Client: My target is an EF-hand domain-containing protein from Cyanobacteriota: MVTQIMVQPSSWVEAGIQIQKVRGLNLFKFTDELQTHLEMLLDKHKDNTLTEAEAAEFAGITELDRIFTLINARMIAESPVTTRDN
The starting antibody Fv is: VH: QVQLVQSGAEVKKPGASVKVSCKASGYSLSKYAINWMRQAPGQGLEWMGWISFPLSQTTYADKFQGRVTFTLDTSISTAYMELSRLRSDDTAVYYCARARGRLLSFGNGYDIWGQGTLVTVSS VL: DVVMTQSPLSLPVTLGQPASISCRSSQSLDSEDEFSVLHWYLQKPGQSPQLLIYLFFMLASGVPDRFSGSGSGTDFTLKISRVEAEDVGVYYCMQLNEYSATFGQGTKLEIK

The predicted pose of the binder on its target:
Amino acid sequence: MVTQIMVQPSSWVEAGIQIQKVRGLNLFKFTDELQTHLEMLLDKHKDNTLTEAEAAEFAGITELDRIFTLINARMIAESPVTTRDN
Amino acid sequence: QVQLVQSGAEVKKPGASVKVSCKASGYSLSKYAINWMRQAPGQGLEWMGWISFPLSQTTYADKFQGRVTFTLDTSISTAYMELSRLRSDDTAVYYCARARGRLLSFGNGYDIWGQGTLVTVSS
Amino acid sequence: DVVMTQSPLSLPVTLGQPASISCRSSQSLDSEDEFSVLHWYLQKPGQSPQLLIYLFFMLASGVPDRFSGSGSGTDFTLKISRVEAEDVGVYYCMQLNEYSATFGQGTKLEIK
């Protein structure tokens, strides 16, 4: 059994993730609200002005980005679209 | 508008070091990862590793581990690659490139590339 | 490390005809232990590489739809439905995971 401790899911999992359809696939993306919030956190990260709570939130969002990037990539790799001739 | 501009060509002797700069304009270096590649004359592309300010993460390809260092200076929007203990087979054009998506350590390809920096290592 | 092998290495094509470039990985890119993605780049003569296709088949911004990607497992293909003069250059596939990236050797496309 692989025991891998992941950062707890951000509160944004429910409200911050939406589905877009791309060439017949349902792929995940951040909502505009989450993206805007991430931009604010990135600006604070650059300025080294994140609060402790904001740093924890930022870590959670980066883990969501990683998780959904992997999920989308696997959905693409396993789809009929990648095995079609055209 | 969005671009990566690299420092000029360099000629080095074996055993020396080289530091290539990669200045970003039209976007924030603090929000995207930078990858480094090289291409020896007449050869294909080779990945050297990447650095991300948002993730506070740096990864070096095994071949270059111990000889290469990536750094960032976000105050002047510039990434650097330093390769030490140069050998003649380090002669190549060195490229920096931006990963396409924010925060992603992989997955999105490199949508903006610098113009390349020729480093020639000869005795 | 995953080795990416392209064929052919040299591809002369008549203008207006289709072209097909193969890329094969030494291990499946869809492994549960080490998942990898695949991208395609074009390096035109005297230029830096440019992204053509990311995530197996997604067209990069500004890339015409006569380009397409397909494949799975260990075998991947880039297709050009009608080759134009501007398509001349060296095509590279690249696999990428969280830890490393590997390019194929390149396929030089030329108009004959």
Where do they meet?

Consultant: Mostly along the target's helices. VH covers a charged stretch from target E39 to K46 and the surface around target T62, while VL reaches target R66, A73 to E78, and a strand carrying V22. All structures and outcomes here are computational estimates, and none has been measured. Numbering runs sequentially along each chain rather than by an antibody scheme.

Client: With the start as the current lead, what does VH P54->M do?

Consultant: It is predicted to destabilize the complex, so the start stays. In CDR-H2, VH P54 rests against target L42 and makes a backbone hydrogen bond to target H45. The mutant cannot be placed reliably, so it is only an inference that methionine is too long for this spot.

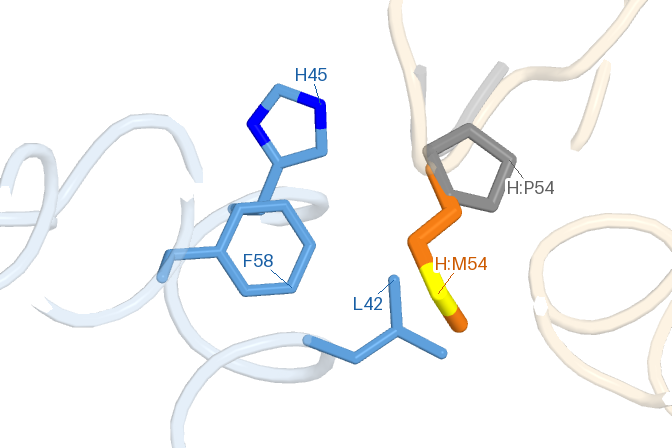
VH P54->M beside target L42, H45 and F58, with the old side chain gray, the new one orange and target residues blue. These views use one predicted model apiece and draw its polar contacts as dashes; the discussion ignores those that don't recur across predictions.

Client: How about VL D30->K/E32->D?

Consultant: Predicted affinity is about the same, and neither swap is kept. In CDR-L1, VL D30 forms a salt bridge with target R74 but lies near the like-charged target E78. Lysine only grazes them, while VL D32 takes over the bridge to R74, which VL E32 hardly reaches. Moving the bridge along the loop may leave the balance unchanged.

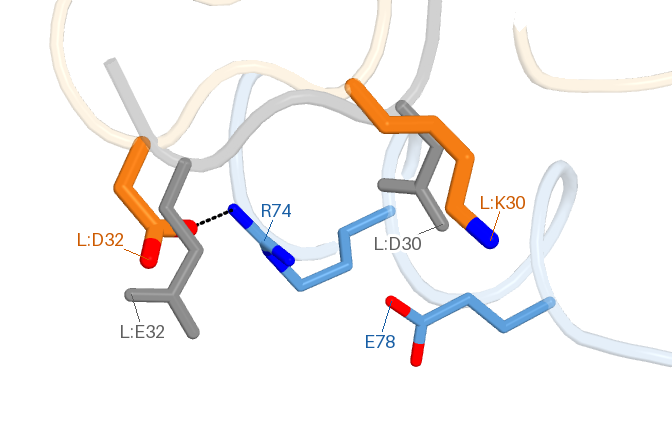
VL D30->K/E32->D with target R74 and E78.

Client: And VL D30->S/F35->V?

Consultant: Predicted affinity is far higher, and this mutant becomes the current lead. VL S30 gives up the bridge to target R74, removes the negative charge beside target E78 and touches target A77. VL V35 keeps the phenylalanine's contacts with target A73 and R74, but not A77. VL V37 now meets target A73 and VL F57 meets target V22, although backbone hydrogen bonds from VH P54 to target H45 and VL F57 to target R23 disappear. Smaller side chains may let CDR-L1 settle more closely, but neither swap can be credited alone.

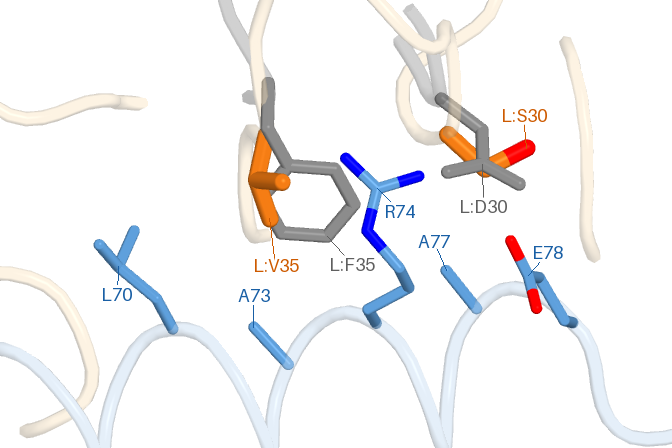
VL D30->S/F35->V with target L70, A73, R74, A77 and E78.

Client: What happens with VH L103->F/F106->W?

Consultant: The pair is expected to reduce affinity and is dropped. In CDR-H3, VH F103 retains leucine's contacts with target L38, T62 and D65 and adds target F30 and I61. VH W106 covers target T69 and L70 as phenylalanine does. Elsewhere, VH P54 gains target L42 and VL G71 hydrogen-bonds to target T82, while VL S30 loses target A77. The larger rings may strain the fit despite touching more.

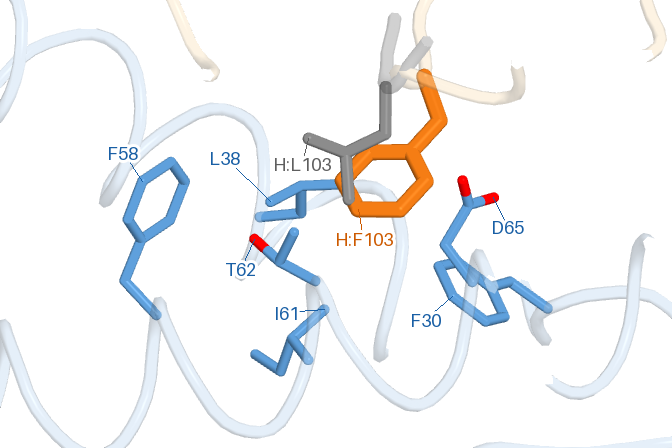
VH L103->F among target F30, L38, F58, I61, T62 and D65.

Client: What about VH F106->P/VL S30->G?

Consultant: That is predicted to be very harmful, and the current lead stands. VH F106 lies against target T69 and L70, and VL S30 against target A77, but the mutant has no dependable placement. Proline removes the aromatic ring and restricts the backbone, while glycine loosens it. Either could unsettle its loop.

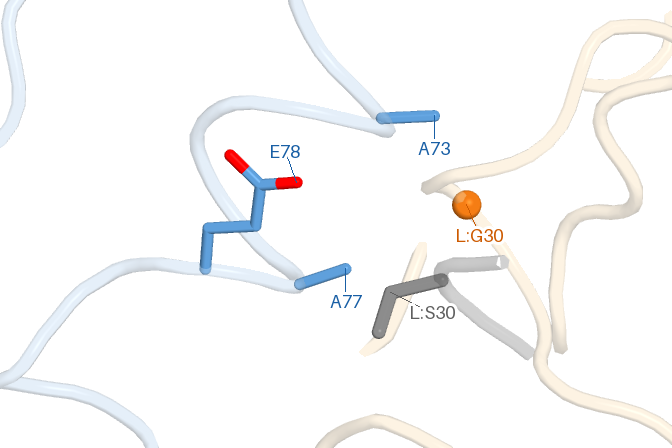
VL S30->G with target A73, A77 and E78.

Client: And VH L55->G/R102->S?

Consultant: Predicted affinity is far lower, so both are discarded. In the current lead, VH L55 touches target T62, and VH R102 lies along target L42 while pairing with target E39. The mutant's arrangement is uncertain. Losing hydrophobic packing together with a salt bridge is a plausible cause, though their shares cannot be separated.

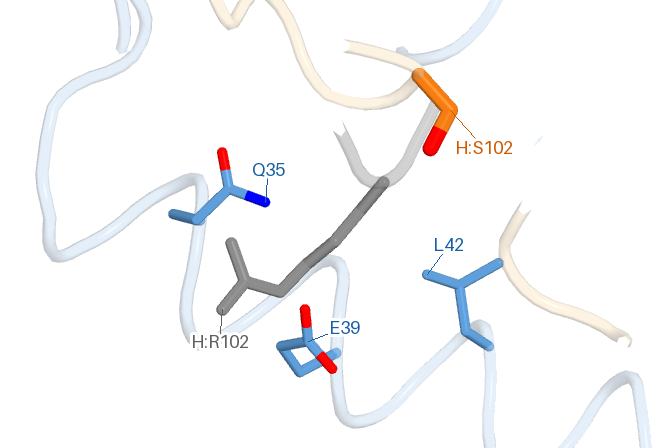
VH R102->S laid onto the earlier design's pose, with target Q35, E39 and L42.

Client: What does VH F106->G do by itself?

Consultant: It is predicted to destabilize the complex greatly and is not kept. Glycine removes the ring that covers target T69 and L70, and no trustworthy binding geometry emerges. As a lone swap, it points to this phenylalanine being important, probably for packing and perhaps for the shape of CDR-H3.

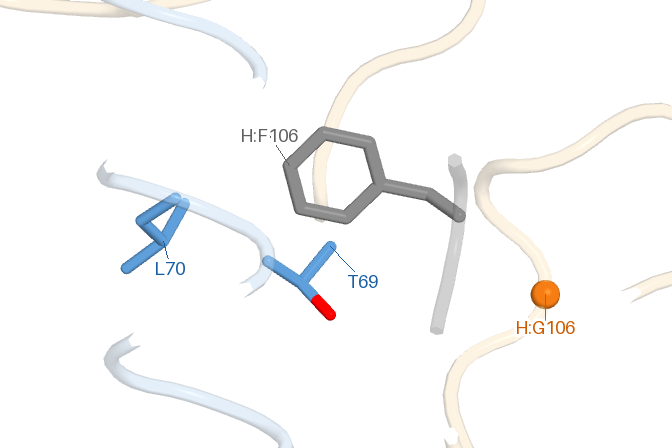
VH F106->G with target T69 and L70.

Client: How does VH G107->T/VL E32->W fare?

Consultant: It is predicted to be harmful, leaving the current lead in place. VH T107 sits against target T69 and VL W32 against target R74, where the old residues only brush them. VL V35 gains target L70, but VH F106 loses T69. Threonine may displace its neighbour, or removing an acid near R74 may cost more than tryptophan returns.

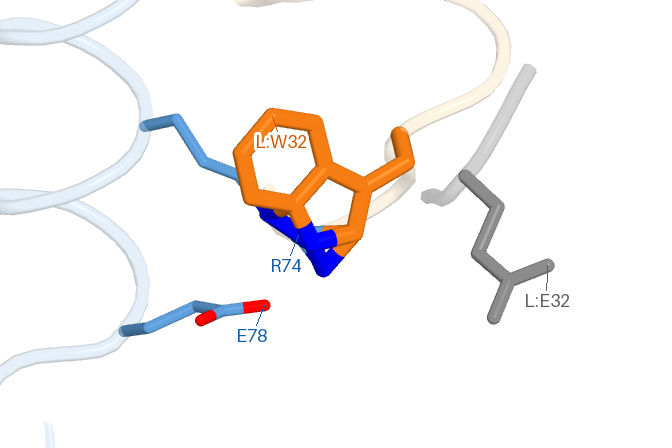
VL E32->W with target R74 and E78.

Client: And VH K31->R/VL S30->L?

Consultant: Predicted affinity is lower, so neither carries forward. In CDR-H1, arginine preserves lysine's salt bridges to target E39 and D43 and its contact with target L42, adding a hydrogen bond to the E39 backbone. VL L30 extends from target A77 onto R74 and E78, while VL F57 loses target V22. The contacts give no clear cause, although leucine may be poorly suited to such charged neighbours.

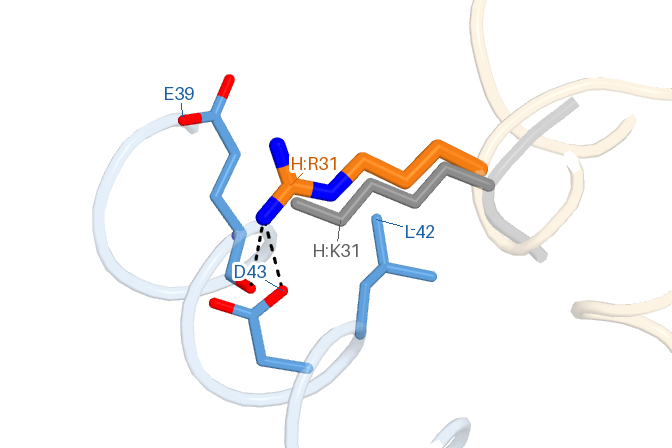
VH K31->R with target E39, L42 and D43.

Client: What about VH P54->A/T58->Q?

Consultant: This mutant is expected to enhance affinity and becomes the current lead. Proline by now only skims target L42, H45 and F58, whereas VH A54 restores the backbone hydrogen bond to H45. VH L103 gains target F58, and VL S30 loses target A77. Neither residue at VH 58 has a lasting target contact. A small side chain at VH 54 may seat the loop better, consistent with the methionine result, but alanine's effect is not isolated.

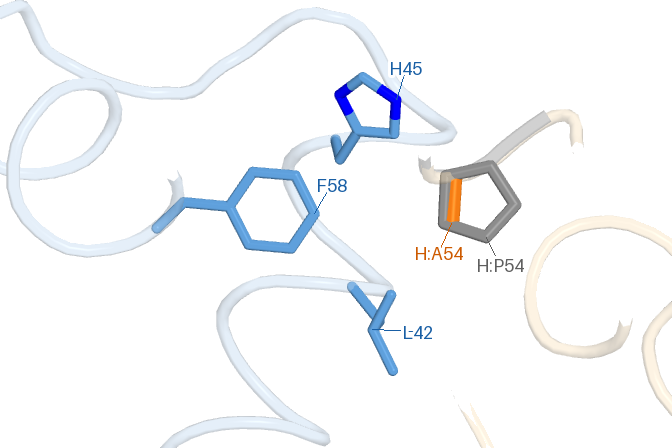
VH P54->A with target L42, H45 and F58.

Client: What comes of VH L104->Y/VL E34->I?

Consultant: It is predicted to be harmless but no help, so the current lead is unchanged. Tyrosine keeps leucine's contact with target R66 and adds a backbone hydrogen bond to target D65. VL I34 gives up glutamate's faint contact with target R74, and VL S30 loses a hydrogen bond to target E78. The gains and losses may cancel.

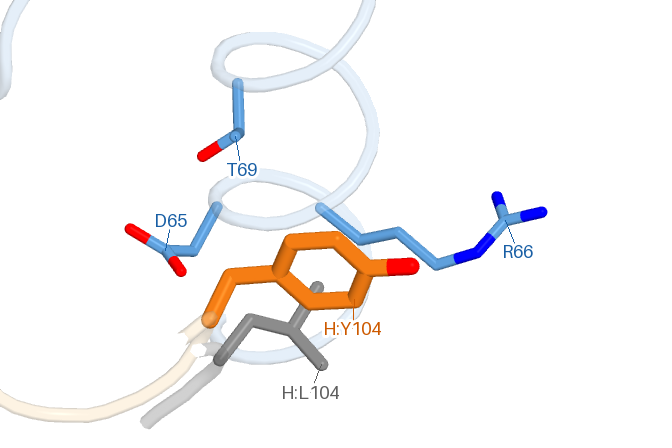
VH L104->Y with target D65, R66 and T69.

Client: And VH L103->Y/L104->V?

Consultant: Those swaps are expected to reduce affinity sharply and are set aside. VH L103 nestles among target L38, F58, T62 and D65, with VH L104 against target R66. The mutant cannot be positioned with confidence. Tyrosine may be too bulky there, echoing the phenylalanine mutant, though the shorter, branched valine could also disturb the loop.

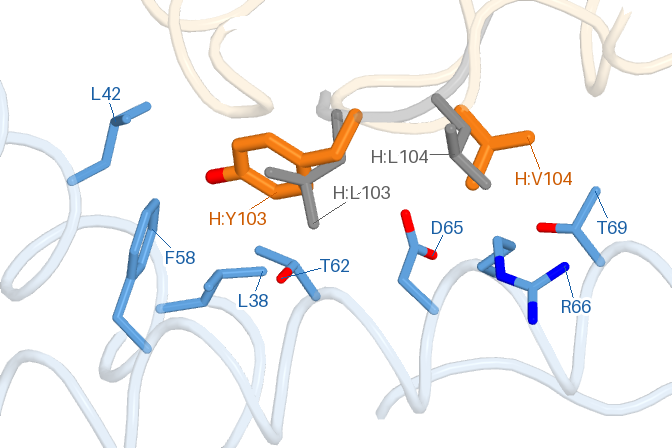
VH L103->Y/L104->V with target L38, L42, F58, T62, D65, R66 and T69.

Client: How about VH S30->Q?

Consultant: Predicted affinity is lower, and serine stays. Both side chains contact target K46 from CDR-H1, so the contacts do not explain the difference. The position may simply suit a short residue.

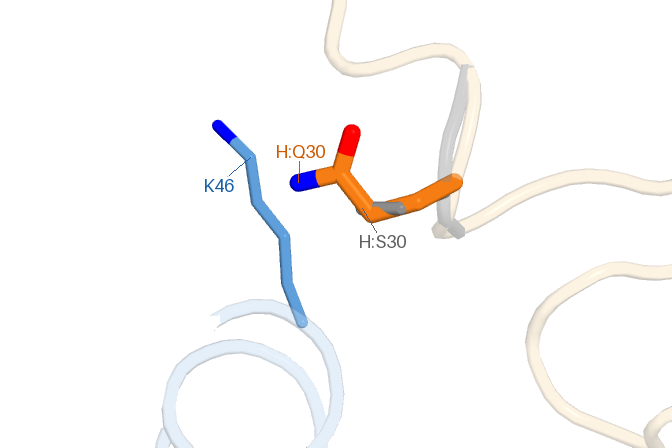
VH S30->Q with target K46.

Client: And VH Q58->E?

Consultant: Predicted affinity is essentially unchanged, so glutamine remains. Neither residue engages the target consistently, which may be why this CDR-H2 position tolerates an added negative charge.

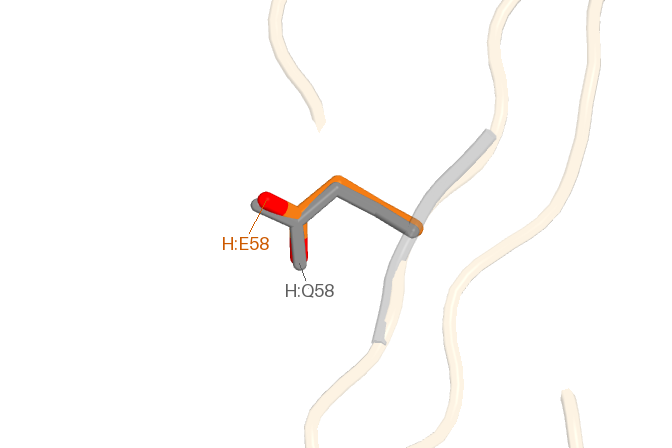
VH Q58->E, with no target residue near enough to be drawn.

Client: What does VL F56->L do?

Consultant: It is predicted to stabilize the complex, making this mutant the current lead. In CDR-L2, leucine keeps the contact with target I76 and exchanges target A77 for V81. VL L29 picks up A77, while VH L103 loses target F58 and VL E98 loses packing against target R66 but retains their salt bridge. A smaller aliphatic side chain seems to fit this hydrophobic helix end better than a flat ring.

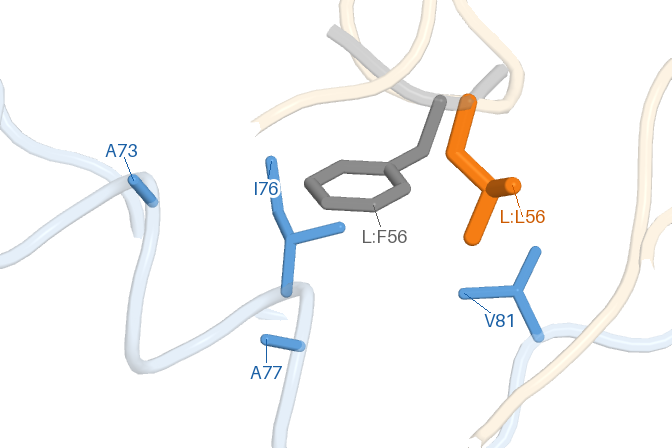
VL F56->L with target A73, I76, A77 and V81.

Client: What about VH S56->F/VL E98->L?

Consultant: Together they are predicted to be very harmful, and neither is kept. VH F56 reaches target H45, where serine has no regular contact. In CDR-L3, VL L98 touches target L70 but cannot make glutamate's salt bridge to target R66. That lost pairing is a likely cause, though the added ring may contribute.

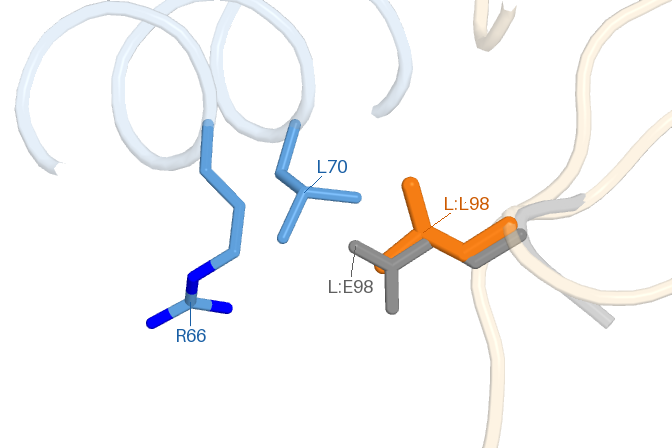
VL E98->L with target R66 and L70.

Client: And VL E98->R alone?

Consultant: Predicted affinity is far lower, so glutamate stays. The swap replaces target R66's acidic partner with another positive charge. With no reliable structure for the mutant, repulsion is an inference, but both replacements at VL 98 fit a preference for an acid.

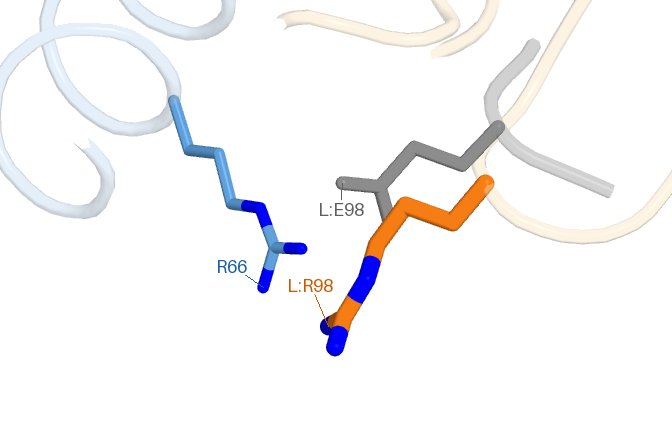
VL E98->R with target R66.

Client: How does VH S30->K fare?

Consultant: It is predicted to destabilize the complex severely and is rejected. Lysine touches target K46, as serine does, and VH R102 gains packing against target E39. However, VH A54 loses its hydrogen bond to target H45 and VH L103 loses target T62. Extra length may shift the VH loops, and a positive charge near K46 could explain why lysine fares worse than glutamine.

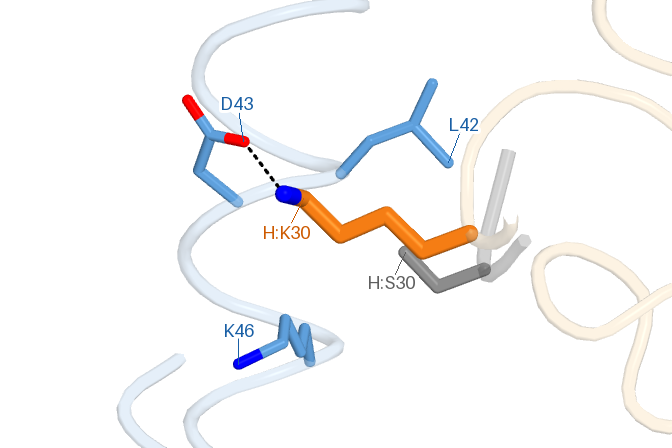
VH S30->K with target L42, D43 and K46.

Client: Which design ranks highest overall?

Consultant: The one carrying VH P54->A/T58->Q and VL D30->S/F35->V/F56->L, whose predicted affinity is far higher than the start's and whose interface is confidently modelled. Its sequence is: VH: QVQLVQSGAEVKKPGASVKVSCKASGYSLSKYAINWMRQAPGQGLEWMGWISFALSQQTYADKFQGRVTFTLDTSISTAYMELSRLRSDDTAVYYCARARGRLLSFGNGYDIWGQGTLVTVSS VL: DVVMTQSPLSLPVTLGQPASISCRSSQSLSSEDEVSVLHWYLQKPGQSPQLLIYLLFMLASGVPDRFSGSGSGTDFTLKISRVEAEDVGVYYCMQLNEYSATFGQGTKLEIK

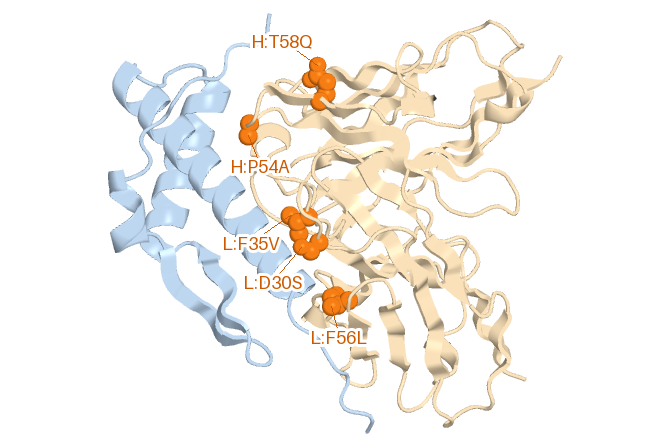
The whole final complex, with the target pale blue, the binder pale orange and side chains that differ from the start as orange spheres.

Client: So what does this target want from a binder?

Consultant: The predictions favor complementary charges around well-fitted hydrophobic side chains. Basic VH K31 and R102 face the acidic patch at target E39 and D43, and acidic VL E98 pairs with target R66. Leucine at VH 103 fits between target L38 and T62, phenylalanine at VH 106 covers target T69, and VL L55, L56 and F57 gather around target I76. Compact residues are favored at VH 30 and 54 and at VL 30 and 35, though the gains at the last three come from paired swaps.

They disfavor long side chains at VH 30, methionine at VH 54, removing the ring at VH 106 and losing the acid at VL 98. Paired swaps also caution against aromatics at VH 103 and against trimming VH L55 and R102 together. Avoid adding bulk merely to touch more of the target, since several mutants that do so have lower predicted affinity.